# Nanobody variants against a ricin B lectin domain

The target is a Ricin B lectin domain-containing protein from Neoptera.

Target sequence: MPYFYIQNIEIELVLDLKEAEDEGEDEVLMYPYHGGPNQLWEYKDGMIYSKHNGLVLDLNVETGNVSTHEAHGGPNQKWHFDEDGTIRSDVEDLVLDISEGRIEPGTRVIGYSKHGGPNQIFRMVTVDEE

Starting nanobody, numbered sequentially along the chain: QVQLVESGGGLVQAGGSLRLSCAASESLSSIYILGWFRQAPGPEREFVATIRVSDDTTYYRNSVKGRFTISRDNAKNTVYLQMNNMKPEDTAVYYCAALVPEPGRPYFYTRYWGQGTQVTVSS

Structure prediction before any mutation:
């Protein structure tokens, strides 16, 4: 099964899972590529699984934050890769969005209304290991 | 499917210059982005420079801007990295990389790597 990383269209930052140090939520943020398992994802059953911990991308419908949680298959865990480069949730067609439009290391990823700006456009890159 | 073969690595004194070459097994027009990454001792490979084939837009890691230049020669299916004013911190294995579109899947790509070439900068 091929793993992939999710890279912003304009800059060399990728979706990166930062595990909470405490009982808090894991954070999904933009970070420079290094190829570790916390930057690798697998798509199955409409959900995006982290290679690092086996949890799925999960949109918190009350806060807009994206983190990882145990898979339950609800609409806030279902994602679509649209032909315009957006990654769309089943929740109100919200898309993955780099917060505040600034694409800098450590910037949090959220679900936000689609506007098509570069902070909502991603490429999915399979790493082929020959 | 794309094979990449690097050459031109070696030992250079600080302040010196070196040019890396990477020959691709396919026409460069079938590749979306060509680039160079490097790996110092440690597990992680870091971005150095890329060039978008369609319009020659280039992008560089901040620490190499003004010192390194990426370019390509379509007739030779080759991408180059000219490295000037080299520093000991540039010591690494340098990898050529190609980002190739997946047919029929917009925004989906496969990344291919070369075998790497060692660059060592002595002080």

All structures and binding outcomes here are computed predictions, not measurements.

## CDR3 and the target strand around Met124

Problem: Relative to the reference (the best design so far), is the binder's Glu102 to Ile variant predicted to bind more tightly or more loosely?

Solution: Much more loosely. Glu102 only grazes target Thr126, yet with Ile no reliable complex emerges. So faint a contact does not explain the loss.

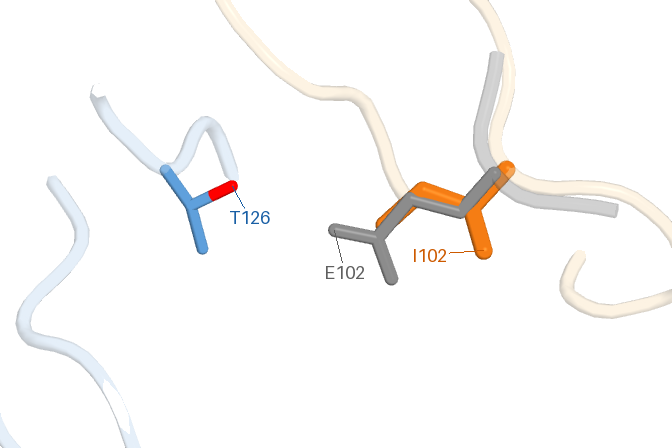
Glu102 to Ile near target Thr126, with the old side chain gray, the new one orange and target residues blue. These views use one predicted model apiece and draw its polar contacts as dashes; the text follows the consensus of the predictions, so the two can differ.

Problem: For Arg111 to Gln, which way does predicted binding move?

Solution: Upward. Gln keeps Arg's hydrogen bond to target Tyr5 and backbone bond to target Thr126, and also rests against Tyr5, perhaps because it is shorter. Elsewhere, binder Thr50 and Tyr59 gain contacts with target Glu12 and Glu10, respectively. This variant becomes the reference.

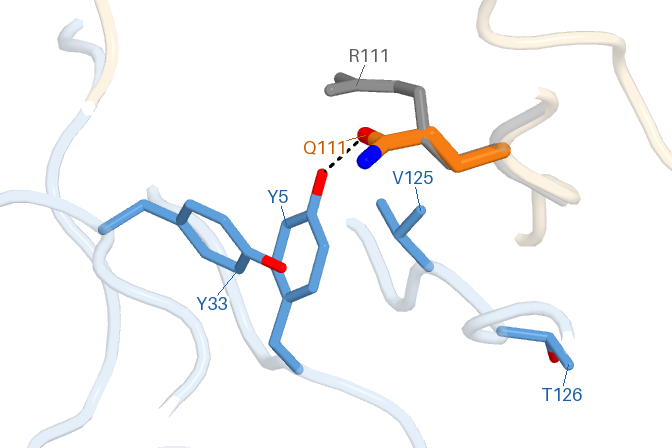
Arg111 to Gln, with target Tyr5, Tyr33, Val125 and Thr126.

Problem: Is Tyr109 to Glu expected to enhance or reduce affinity?

Solution: It is expected to reduce it sharply. Tyr109 lies against target Arg123 and forms backbone hydrogen bonds with target Met124 and Thr126. Glu could in principle pair with arginine, but the model finds no dependable binding mode, suggesting that opposite charge cannot replace the ring.

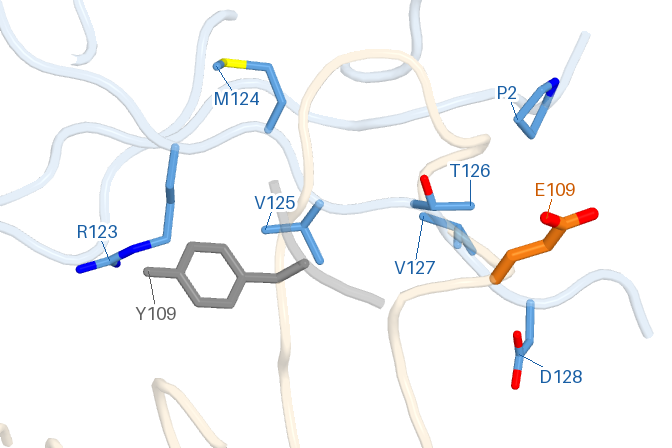
Tyr109 to Glu, overlaid on the reference pose beside target Arg123 through Asp128.

Problem: How does Tyr107 to Gly affect the modelled bound state?

Solution: It is strongly destabilised. Tyr107 nestles among target Ile9, Glu83, Asp84, Gly85 and Ile121. Gly retains only the backbone bond to target Met124, probably leaving that site empty. Contacts also shift elsewhere, with binder Gln111 losing its backbone bond to target Thr126.

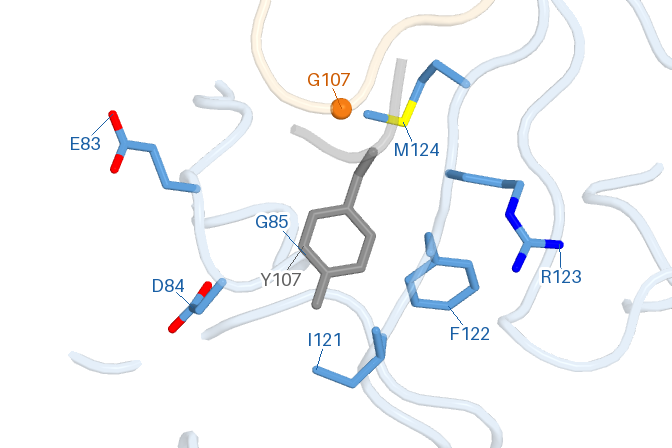
Tyr107 to Gly, with target Glu83 through Gly85 and Ile121 through Met124.

Problem: Is Gln111 to Leu predicted to make the binder stickier?

Solution: No, far less sticky. Leu preserves the backbone bond to target Thr126 but gives up both the hydrogen bond and the packing with target Tyr5, apparently without finding a replacement. Binder Phe47 and Tyr59 also lose contacts with target Glu12 and Glu10, respectively.

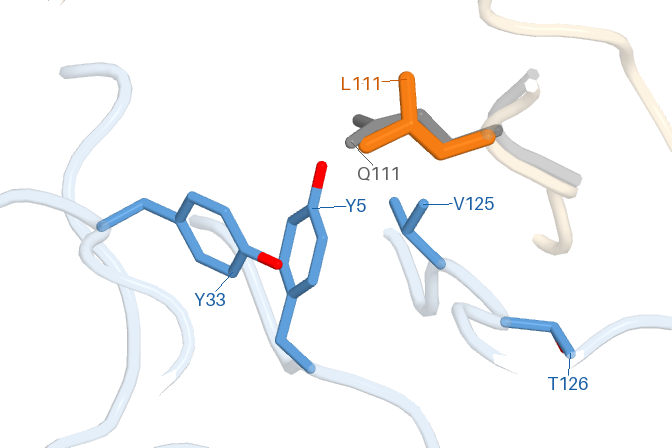
Gln111 to Leu, with target Tyr5, Tyr33, Val125 and Thr126.

Problem: Is the Tyr107 to Gln variant a tighter or looser binder in the model?

Solution: Far looser, with no trustworthy placement on the target. Gln offers hydrogen bonding, but probably cannot match the broad surface that tyrosine presents to target Ile9, Ile121 and the Glu83 to Gly85 stretch.

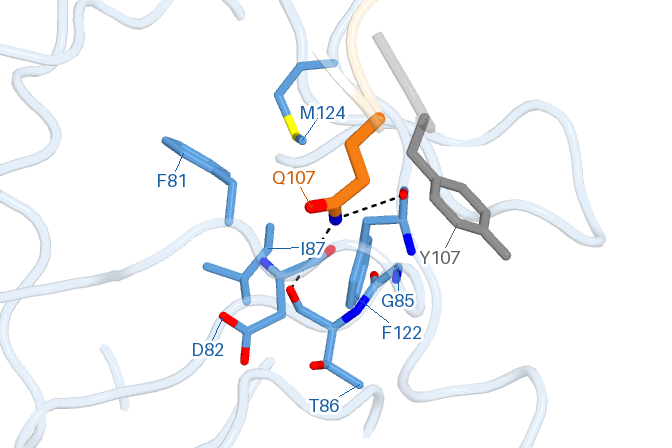
Tyr107 to Gln, with target Phe81, Gly85, Phe122 and Met124 among the residues drawn.

## CDR3 side chains from target Phe81 to Tyr5

Problem: In which direction does Phe108 to Trp shift computed binding?

Solution: Upward. Phe108 sits against target Phe81 and Met124; Trp keeps both and reaches target Phe4. Its larger ring plausibly covers this hydrophobic patch more fully. Binder Glu102 also gains a hydrogen bond to target Thr126, and binder Gln111 now meets target Val125. The reference now carries Trp108 and Gln111.

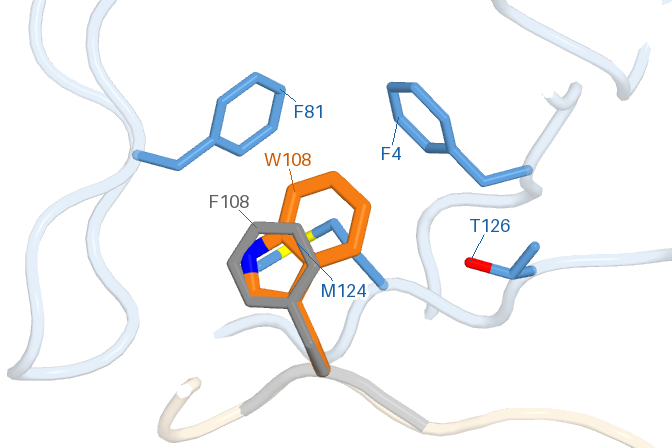
Phe108 to Trp, with target Phe4, Phe81, Met124 and Thr126.

Problem: Should Tyr109 to Met enhance or reduce predicted affinity?

Solution: A large reduction is expected. Met keeps both backbone bonds but trades target Arg123 for Val125, while binder Pro106 loses touch with target Glu83. A flexible chain seems a poor substitute for a flat ring against arginine.

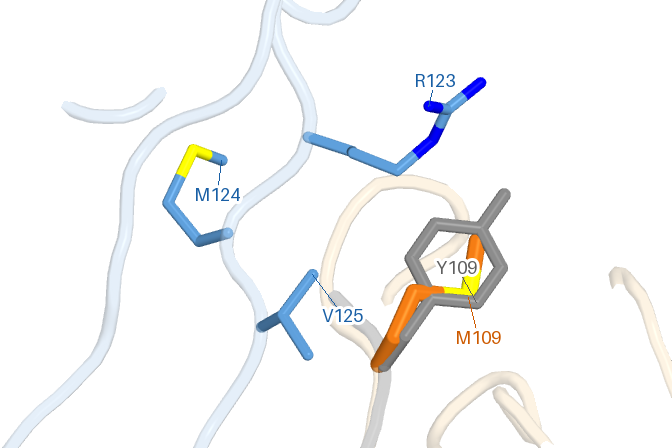
Tyr109 to Met, with target Arg123, Met124 and Val125.

Problem: What impact does Tyr107 to Pro have on the predicted complex?

Solution: It is greatly destabilised. Pro touches target Gly85 and Met124 and keeps a backbone bond to the latter, but misses target Ile9, Glu83, Asp84 and Ile121. Binder Tyr32 also loses its hydrogen bond to target Arg123. Like Gly and Gln, Pro appears unable to fill tyrosine's place.

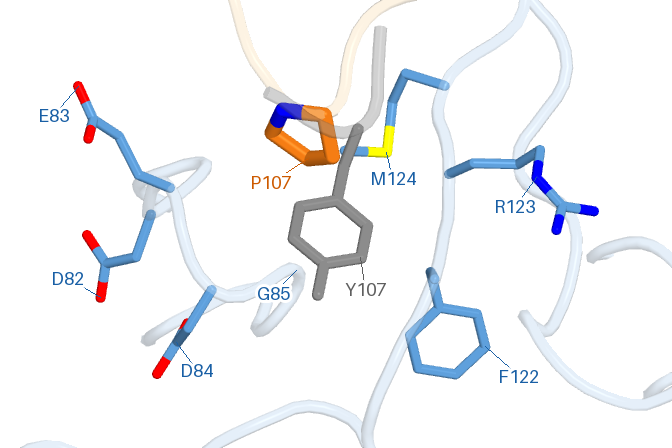
Tyr107 to Pro, with target Asp82 through Gly85 and Phe122 through Met124.

Problem: Does Gln111 to Trp make the modelled binder stickier?

Solution: No, much less sticky. Gln fits against target Tyr5 and Val125, whereas Trp yields no convincing complex. The bulky ring may be too large for this spot.

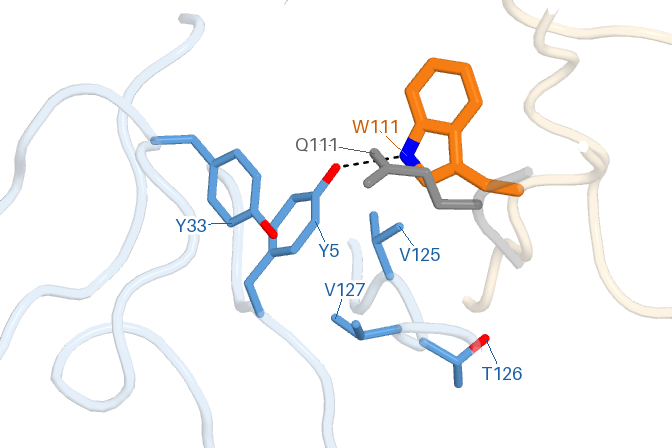
Gln111 to Trp, with target Tyr5, Tyr33 and Val125 through Val127.

Problem: Compared with the reference, is Tyr109 to Trp predicted to tighten or loosen binding?

Solution: It loosens it, though less severely than Glu or Met. Trp keeps the backbone bonds and the contact with target Arg123, and adds target Val125. However, binder Tyr32 loses its hold on Arg123, and binder Gln111 its contact with Val125. An aromatic ring seems to suit this position, but the larger one may displace its neighbours.

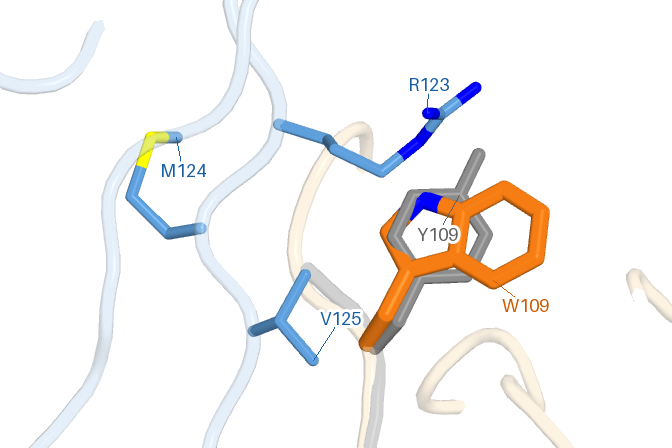
Tyr109 to Trp, with target Arg123, Met124 and Val125.

Problem: For Trp108 to Ile, which way does modelled binding go?

Solution: Steeply downward, and no credible binding mode remains. Ile is hydrophobic too, but probably lacks the reach and flat face with which Trp spans target Phe4, Phe81 and Met124.

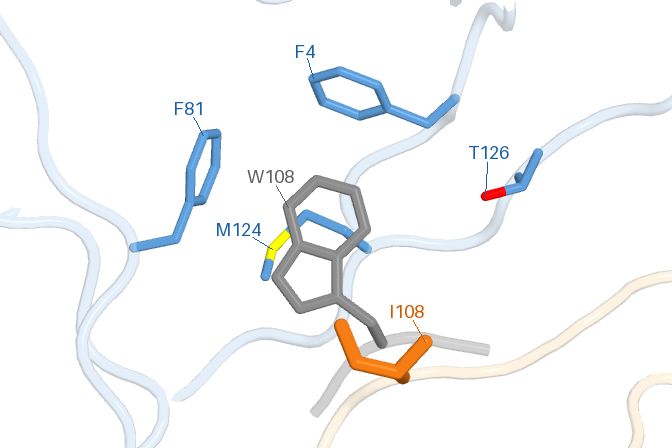
Trp108 to Ile, with target Phe4, Phe81, Met124 and Thr126.

## CDR1 and CDR3 beside target Arg123 and Val125

Problem: Is Ile33 to Tyr, in CDR1, expected to raise or lower affinity?

Solution: It is expected to lower it greatly. Ile33 just brushes target Arg123, and Tyr makes only glancing contact with that residue and target Glu12. These contacts leave the drop unexplained.

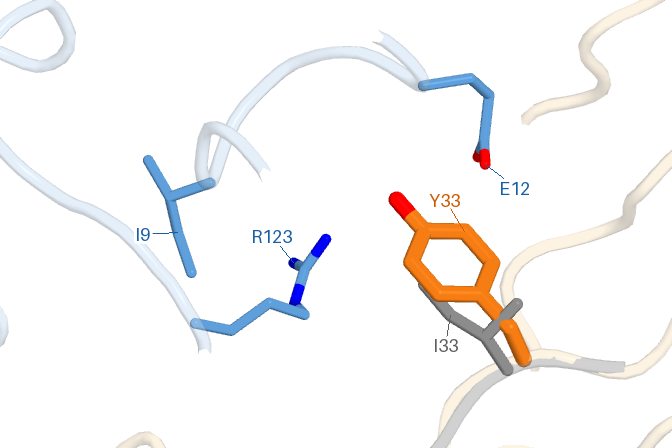
Ile33 to Tyr, with target Ile9, Glu12 and Arg123.

Problem: How would you characterise the effect of Leu99 to Phe on the computed bound state?

Solution: It is heavily destabilised. Leu99, in CDR3, leans on target Val125, but with Phe the model cannot place the binder reliably. The larger, rigid ring may crowd an already snug contact.

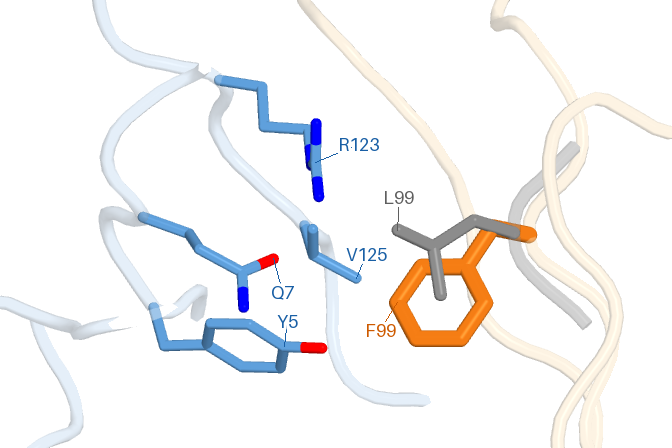
Leu99 to Phe, with target Tyr5, Gln7, Arg123 and Val125.

Problem: Is the binder predicted to be stickier with Gln111 to Ile?

Solution: Yes, stickier. Ile gives up Gln's contacts with target Tyr5, keeps target Val125 and the backbone bond to Thr126, and adds target Val127. The hydrogen bond to Tyr5 is therefore dispensable. Ile branches close to the backbone, a shape that favors strands and may suit the two valines better than Leu or Trp, although Leu was tried before Trp108 was present. This variant becomes the reference.

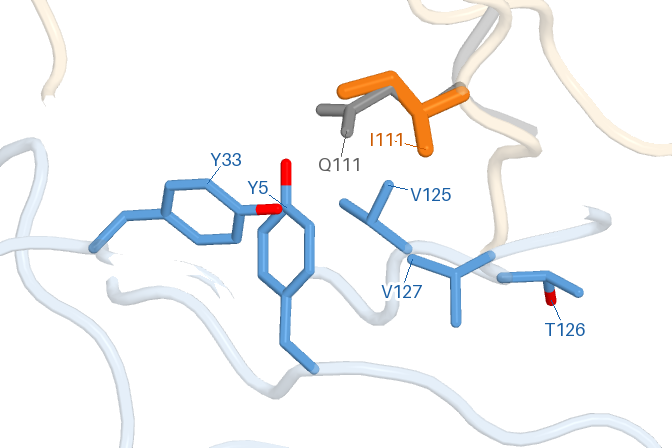
Gln111 to Ile, with target Tyr5, Tyr33 and Val125 through Val127.

## What this target wants from a binder

The best design overall carries Phe108 to Trp and Arg111 to Ile, the latter by way of Gln. Its interface is modelled with confidence, and its predicted binding is far better than that of the starting nanobody.

Final sequence: QVQLVESGGGLVQAGGSLRLSCAASESLSSIYILGWFRQAPGPEREFVATIRVSDDTTYYRNSVKGRFTISRDNAKNTVYLQMNNMKPEDTAVYYCAALVPEPGRPYWYTIYWGQGTQVTVSS

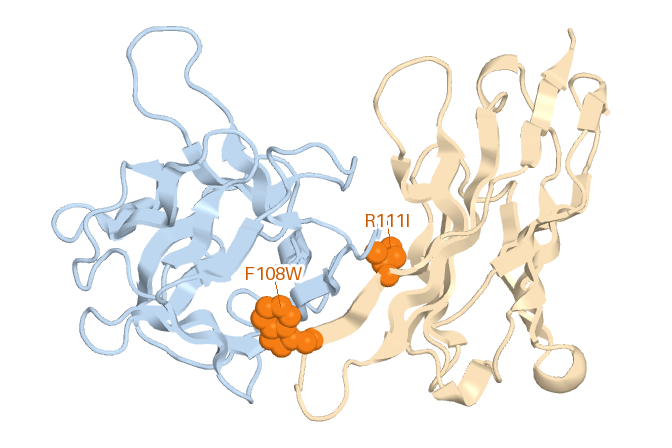
The final complex, with the target pale blue, the binder pale orange and side chains that differ from the start as orange spheres.

The predictions favor a CDR3 that runs along the target strand, with binder positions 107, 109 and 111 making backbone hydrogen bonds to target Met124 and Thr126. Those bonds need well-fitted side chains around them: Tyr107 against target Ile9, Ile121 and Glu83 through Gly85; Trp108 over target Phe4, Phe81 and Met124; Tyr109 against target Arg123; and Ile111 on target Val125 and Val127.

Around this core, the modelled binder sets Leu99 on target Val125, while its Tyr32, Thr50 and Glu102 hydrogen-bond to target Arg123, Glu12 and Thr126, respectively.

The predictions argue against non-aromatic replacements at binder positions 107 to 109, larger aromatic side chains at 33, 99, 109 and 111, Leu at 111 and Ile at 102. They favor a side chain shaped for its own patch of target over one that is simply bigger or more hydrophobic.